Fitting a Minibinder to a DUF484 Family Protein

A binder that covers a nonpolar surface must displace water with side chains of the right shape, while leaving nearby polar groups with hydrogen-bond partners. The site considered here, on a DUF484 family protein from Gammaproteobacteria, posed both problems, since it mixed aliphatic and aromatic residues with histidine, glutamate and arginine.

The target sequence, possibly a single domain of the protein, was: TIRLFPDRWRIGAPSGFTHLALSRPAFEPLRIQRLGHEHHYLGPLNGPELLVVLPEAKAIGSVAMSLMGRDGDLGVMLFTSRDAHHYEQGQGTQLLQEIALMLPELLERWIERV

The starting binder, 76 residues long, was: SRLVTNLALQGRLATLEAMRDDPRSTPESFTEALFRRHVEEAMRANGVDDPAVLDRAMGYYAEHKGIVDQLGEAAQ

Folding the sequences together gives this model.
Amino acid sequence: TIRLFPDRWRIGAPSGFTHLALSRPAFEPLRIQRLGHEHHYLGPLNGPELLVVLPEAKAIGSVAMSLMGRDGDLGVMLFTSRDAHHYEQGQGTQLLQEIALMLPELLERWIERV
Amino acid sequence: SRLVTNLALQGRLATLEAMRDDPRSTPESFTEALFRRHVEEAMRANGVDDPAVLDRAMGYYAEHKGIVDQLGEAAQ
């Protein structure tokens, strides 16, 4: 799942892509709690946190959550598992970082940056 | 397991790199067959040939498909 910060992307026509929009004020408590100054969090999320980043998801046990972009300012990428132990802190994050840097480059083919 | 998670992530990265390197690719180019091929390549690179490992790694295709579906919506 990808969520986009709407001040960085021209999320276009009225209904088509607005569902990808992630409000920075709504995300900020989760960013402070789970990320701090880091770009990656692996582990569970609570109900209010899941409603912010994955409002349609069910049965989430653990996530790999990464800020997208070199400065972490483009959006949030999430991989999910029903297994609470699939994604855990202490796992290597190099592959996640490479994916999180590449995804915005691909997305720019189809969504204009602001 | 960490091995299976790592192989699935390698498969995802290789798939995205292939799309980046091919300007003709579209989100519809992300197929289960392509993801499987890249996971198989990652397995070979790590000296793993157990079909059960491939089957478990393919269990993560649903997460990959979620991203592919979002990219397809963005490409409209």

Every structure and effect described here was computed by prediction, and none was measured.

In the starting model, binder helix 1 laid Leu9, Leu13 and Leu16 along a target helix running through Leu95, Ile99, Met102 and Leu106. Binder helix 3 extended from target His86, past Phe79, to Trp110. Each mutant was made from the best design so far, called the incumbent, and compared with it.

1. After Arg56 to Glu and Ala74 to Lys, the binder was predicted to hold the target more tightly than the starting design did. Position 56, in helix 3, made no steady target contact in either form. In the following loop, Ala74 had touched target Ile111, whereas Lys74 lay against target Ser15 and Gly16. The backbones of binder Asp22 and Gln70 gained hydrogen bonds to target Arg109 and His19, respectively, although some packing elsewhere was lost. Neither change could be credited alone, and both passed into the new incumbent.

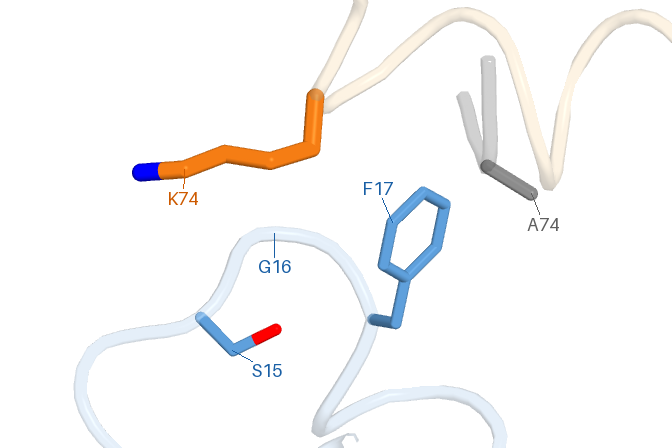
Ala74 to Lys, with the old side chain in gray, the new one in orange, and target Ser15, Gly16 and Phe17 in blue. The close-ups each come from a single predicted structure, whose polar contacts are dashed; the text counts only contacts that most of the models share.

2. Met19 to Glu yielded a far looser predicted binder. Met19, in helix 1, had rested on target Leu106 while its backbone hydrogen-bonded to target Arg109. The mutant could not be placed reliably on the target. One inference was that a carboxylate, which is costly to strip of water, suited the neighboring leucine poorly.

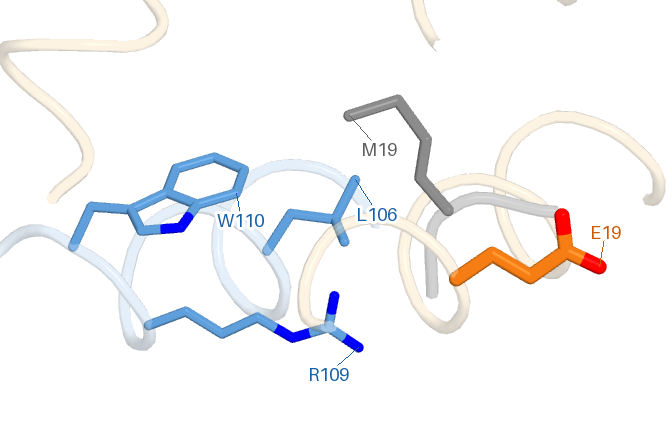
Met19 to Glu, with target Leu106, Arg109 and Trp110.

3. Arg20 to Tyr was a probable impairment of predicted binding, and a large one. This helix 1 arginine had lain against target Met102 and also offered its backbone to target Arg109. No dependable complex emerged with tyrosine, so either the lost charge or the rigid ring might have been responsible.

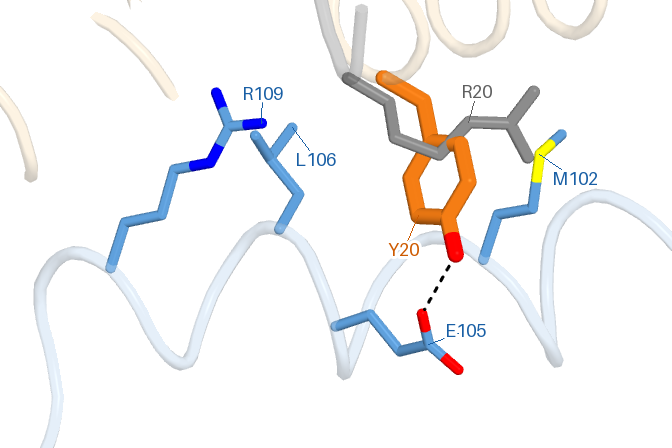
Arg20 to Tyr, with target Met102, Glu105, Leu106 and Arg109.

4. After Pro27 to His, the modelled hold was far looser than the incumbent's. The loop proline had sat against target Trp110, and the mutant's position on the target was uncertain. Proline both restrains a backbone and presents a nonpolar ring to aromatic partners, and histidine may have sacrificed both properties.

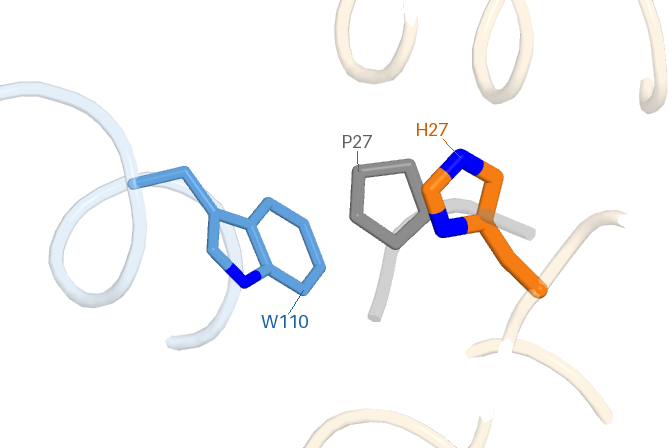
Pro27 to His, with target Trp110.

5. Arg20 to Phe gave a binder computed to be far weaker. The arginine's contacts with target Met102 and Arg109 again gave way to an unresolved complex. Because phenylalanine fared as tyrosine had, the tyrosine hydroxyl was an unlikely culprit, and the position appeared to prefer a flexible or positive side chain.

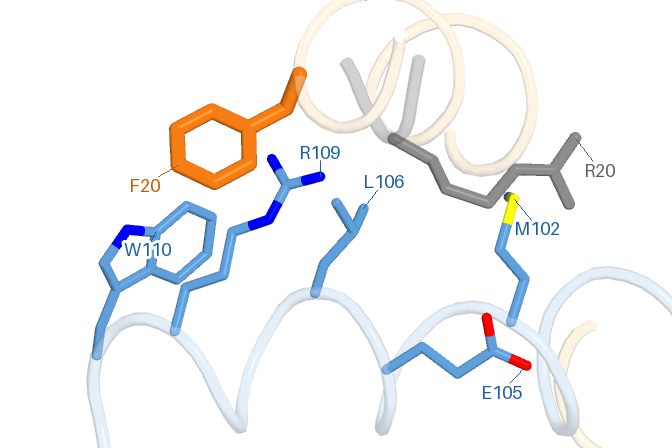
Arg20 to Phe, with target Met102, Glu105, Leu106, Arg109 and Trp110.

6. Thr26 to Leu was predicted to impair binding severely. The loop threonine had only grazed target Trp110, yet the mutant had no trustworthy placement. So slight a contact did not explain the loss, although the small polar side chain may have helped shape the loop.

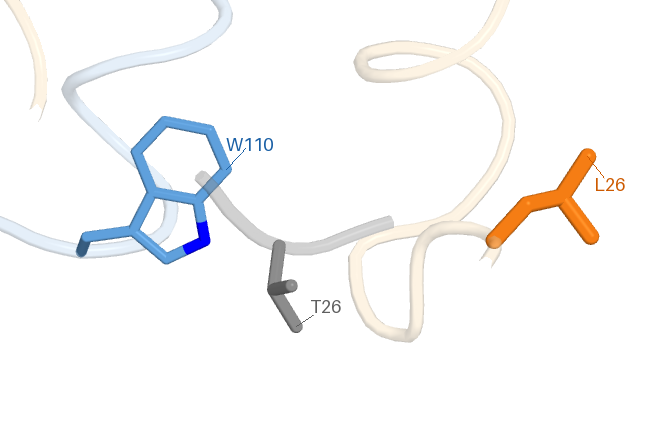
Thr26 to Leu, with target Trp110.

7. After Tyr60 to His, the binder was expected to hold more loosely than the incumbent. Tyr60, in helix 3, had both touched and hydrogen-bonded to target His86. Histidine kept the contact but lost the bond, plausibly because of its shorter reach. Contacts also shifted farther along the binder, where Gln70 lost its backbone bond to target His19.

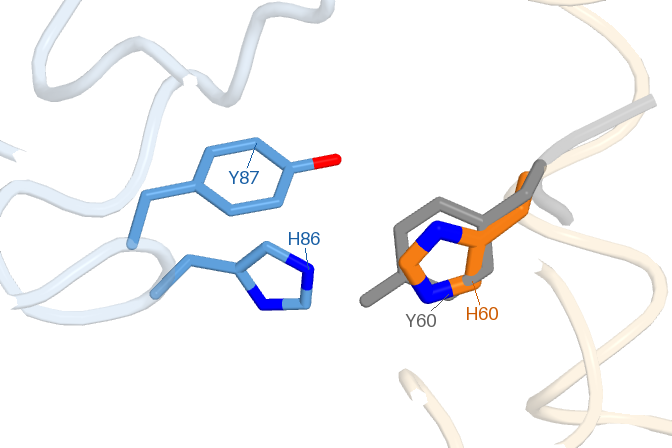
Tyr60 to His, with target His86 and Tyr87.

8. Leu71 to Phe produced a looser binder in the model. Leu71, in helix 3, had nestled among target Phe17, Leu107, Trp110 and Ile111. Phenylalanine retained these partners and added target Ile2 and Leu20, but binder Gln70 lost its bond to target His19, and binder Lys74 left target Ser15. The larger ring may have reached more of the target at the cost of displacing its neighbors.

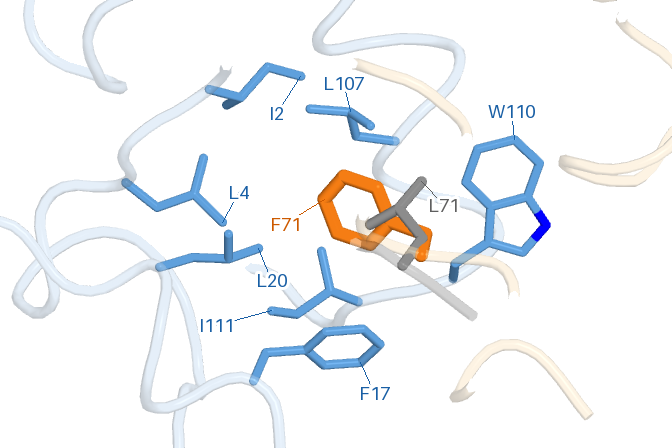
Leu71 to Phe, with target Ile2, Phe17, Leu20, Leu107, Trp110 and Ile111.

9. Met19 to Phe registered as a large probable loss of computed affinity. Methionine had fitted against target Leu106, whereas phenylalanine left the binding arrangement undetermined. Taken with the glutamate mutant, this suggested that nonpolar character was insufficient and that methionine's slender, flexible shape mattered.

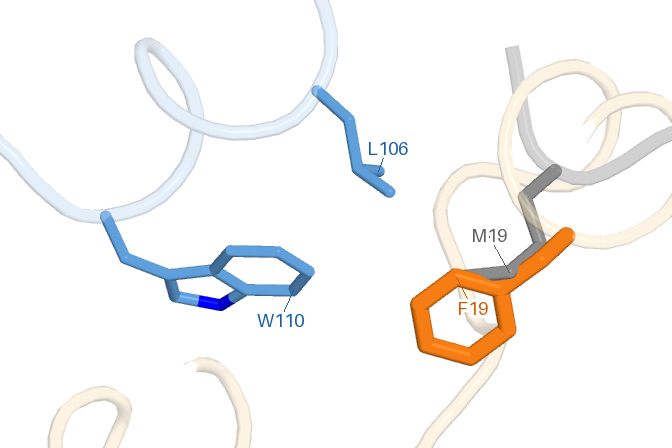
Met19 to Phe, with target Leu106 and Trp110.

10. After Glu73 to Trp, the predicted hold was about as tight as the incumbent's. This loop residue exchanged a hydrogen bond and packing with target His19 for contact with target Trp110. The aromatic contact apparently offset what was lost, and the incumbent kept its glutamate.

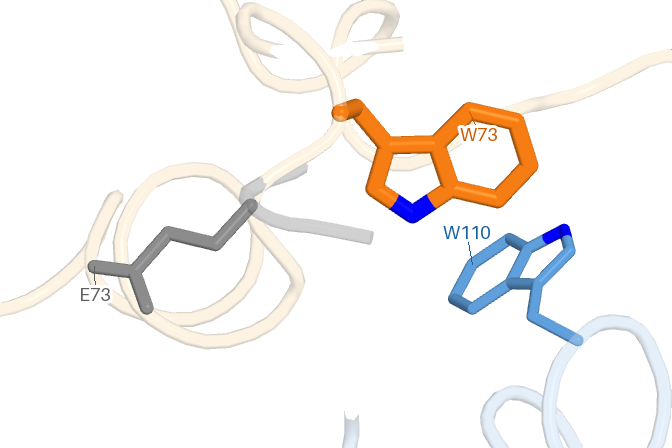
Glu73 to Trp, with target Trp110.

11. Leu34 to Ala yielded a tighter predicted binder. Neither side chain at this helix 2 position made steady contact with the target. Elsewhere, binder Thr5 gained packing on target His86 and a hydrogen bond to its backbone, while binder Tyr60 gained a bond to target Ser81. The effect was presumably indirect, with the smaller residue letting the helices settle differently. This mutant became the incumbent.

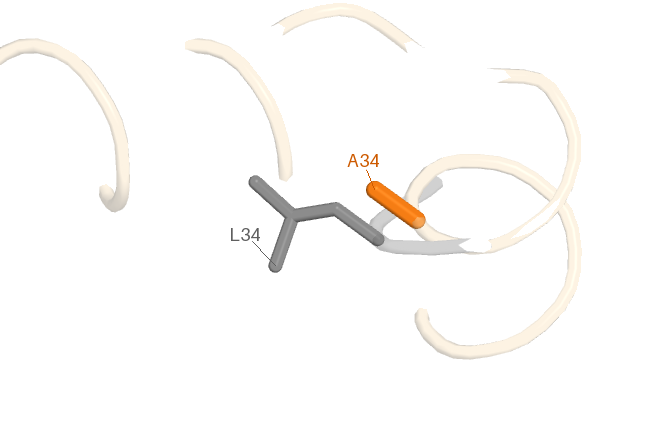
Leu34 to Ala, with no target residue near enough to be drawn.

12. Pro27 to Leu together with Tyr60 to His was predicted to be a severe impairment. Proline had met target Trp110, and tyrosine had bonded to target Ser81 and His86, but the double mutant found no reliable orientation. His60 had already been unfavorable alone, although the share owed to each change here could not be separated.

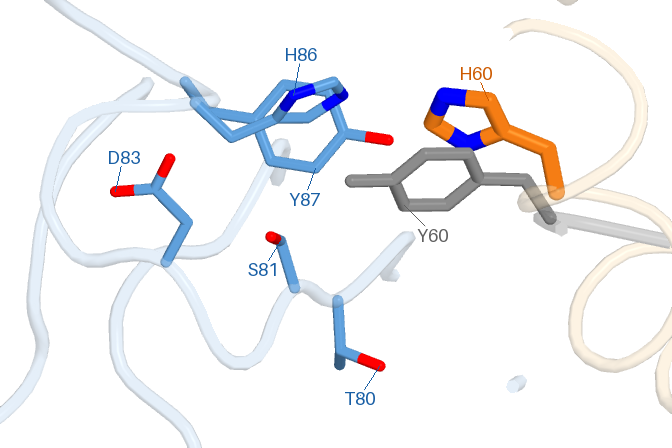
Tyr60 to His, with target Thr80, Ser81, Asp83, His86 and Tyr87.

13. After Arg12 to Met, the binder was predicted to hold far more tightly than the incumbent. Arg12, in helix 1, had leaned on target Phe79, and methionine reached both Phe79 and Ile99. Binder Asn6, Leu9 and Leu16 gained contacts with target Leu95, Ile99 and Leu103, respectively, while binder Thr5 gave up contacts around target His86 and Tyr87. Removing a charge from this nonpolar patch probably allowed the helix to seat more closely. The change was carried forward.

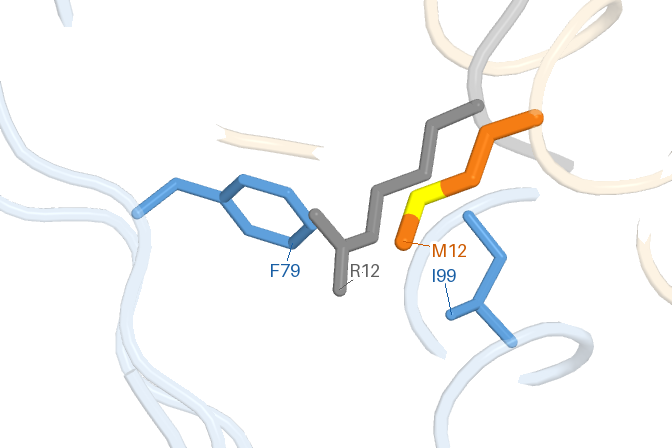
Arg12 to Met, with target Phe79 and Ile99.

14. Met12 to Phe gave a binder computed to be roughly equivalent to the incumbent. The ring met the same target residues, Phe79 and Ile99, while binder Leu9 lost touch with target Leu96. The patch seemed to accept either nonpolar shape, and methionine was retained.

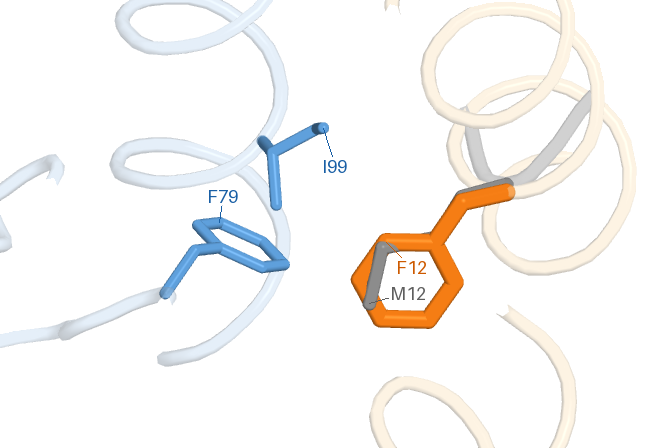
Met12 to Phe, with target Phe79 and Ile99.

15. Gln10 to Arg with Pro27 to Leu was a probable impairment of modelled binding. Position 10, in helix 1, still touched target Leu95, and position 27 still touched target Trp110, so the contacts did not explain the decline. A charge beside leucine or a less restrained loop could have contributed, but neither change was tested alone.

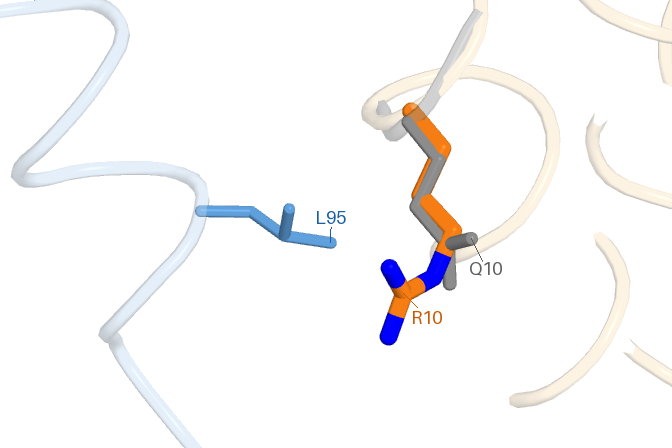
Gln10 to Arg, with target Leu95.

16. After Leu16 to Ala and Ala75 to His, the expected hold was far looser than the incumbent's. Leu16, in helix 1, had covered target Met102, Leu103 and Leu106, whereas alanine merely brushed Met102 and Leu106. Binder Ile67 also lost target Leu103. Loop position 75 stayed in marginal contact near target Ser15 and Gly16. A gap in the nonpolar interface was the likelier cause, though the pairing left this unproven.

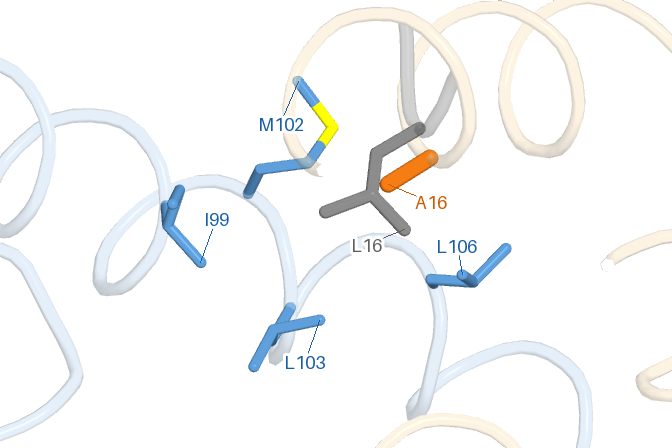
Leu16 to Ala, with target Ile99, Met102, Leu103 and Leu106.

The best design overall was mutant 13, which carried Arg12 to Met, Leu34 to Ala, Arg56 to Glu and Ala74 to Lys. Its interface was modelled with confidence, and its predicted binding was far better than that of the starting design.

Its sequence was: SRLVTNLALQGMLATLEAMRDDPRSTPESFTEAAFRRHVEEAMRANGVDDPAVLDEAMGYYAEHKGIVDQLGEKAQ

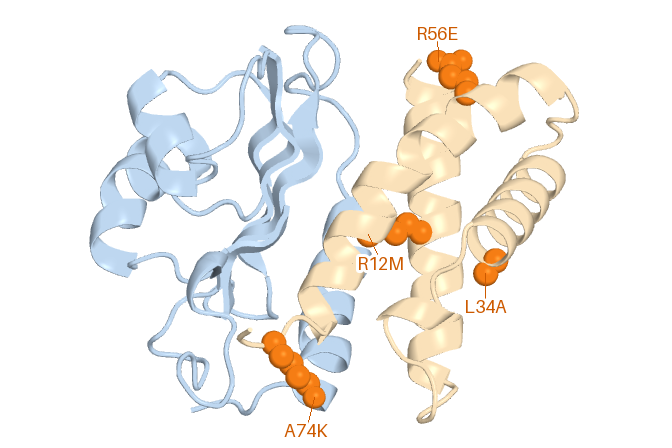
The final complex, with the target in pale blue, the binder in pale orange and the side chains that differ from the start as orange spheres.

For this target, the predictions favored a nonpolar stripe on binder helix 1, formed by Leu9, Leu13, Leu16 and either methionine or phenylalanine at position 12. This stripe covered target Phe79 and the target helix from Leu95 to Leu106, with binder Ile67 and Leu71 packed alongside. Around it they favored hydrogen bonds, notably from binder Tyr60 to target His86. The final model also joined binder Glu63 and Gln70 to the target backbone, and the backbones of binder Met19 and Arg20 to target Arg109.

Elsewhere on the binder, the predictions preferred flexible Met19 and Arg20, a loop retaining Thr26 and Pro27, a small residue at position 34, and Glu56 and Lys74 as a pair, while position 73 tolerated glutamate or tryptophan. They argued against arginine at 12, glutamate at 19, aromatic rings at 19, 20 or 71, histidine at 60 and, less certainly, shortening Leu16.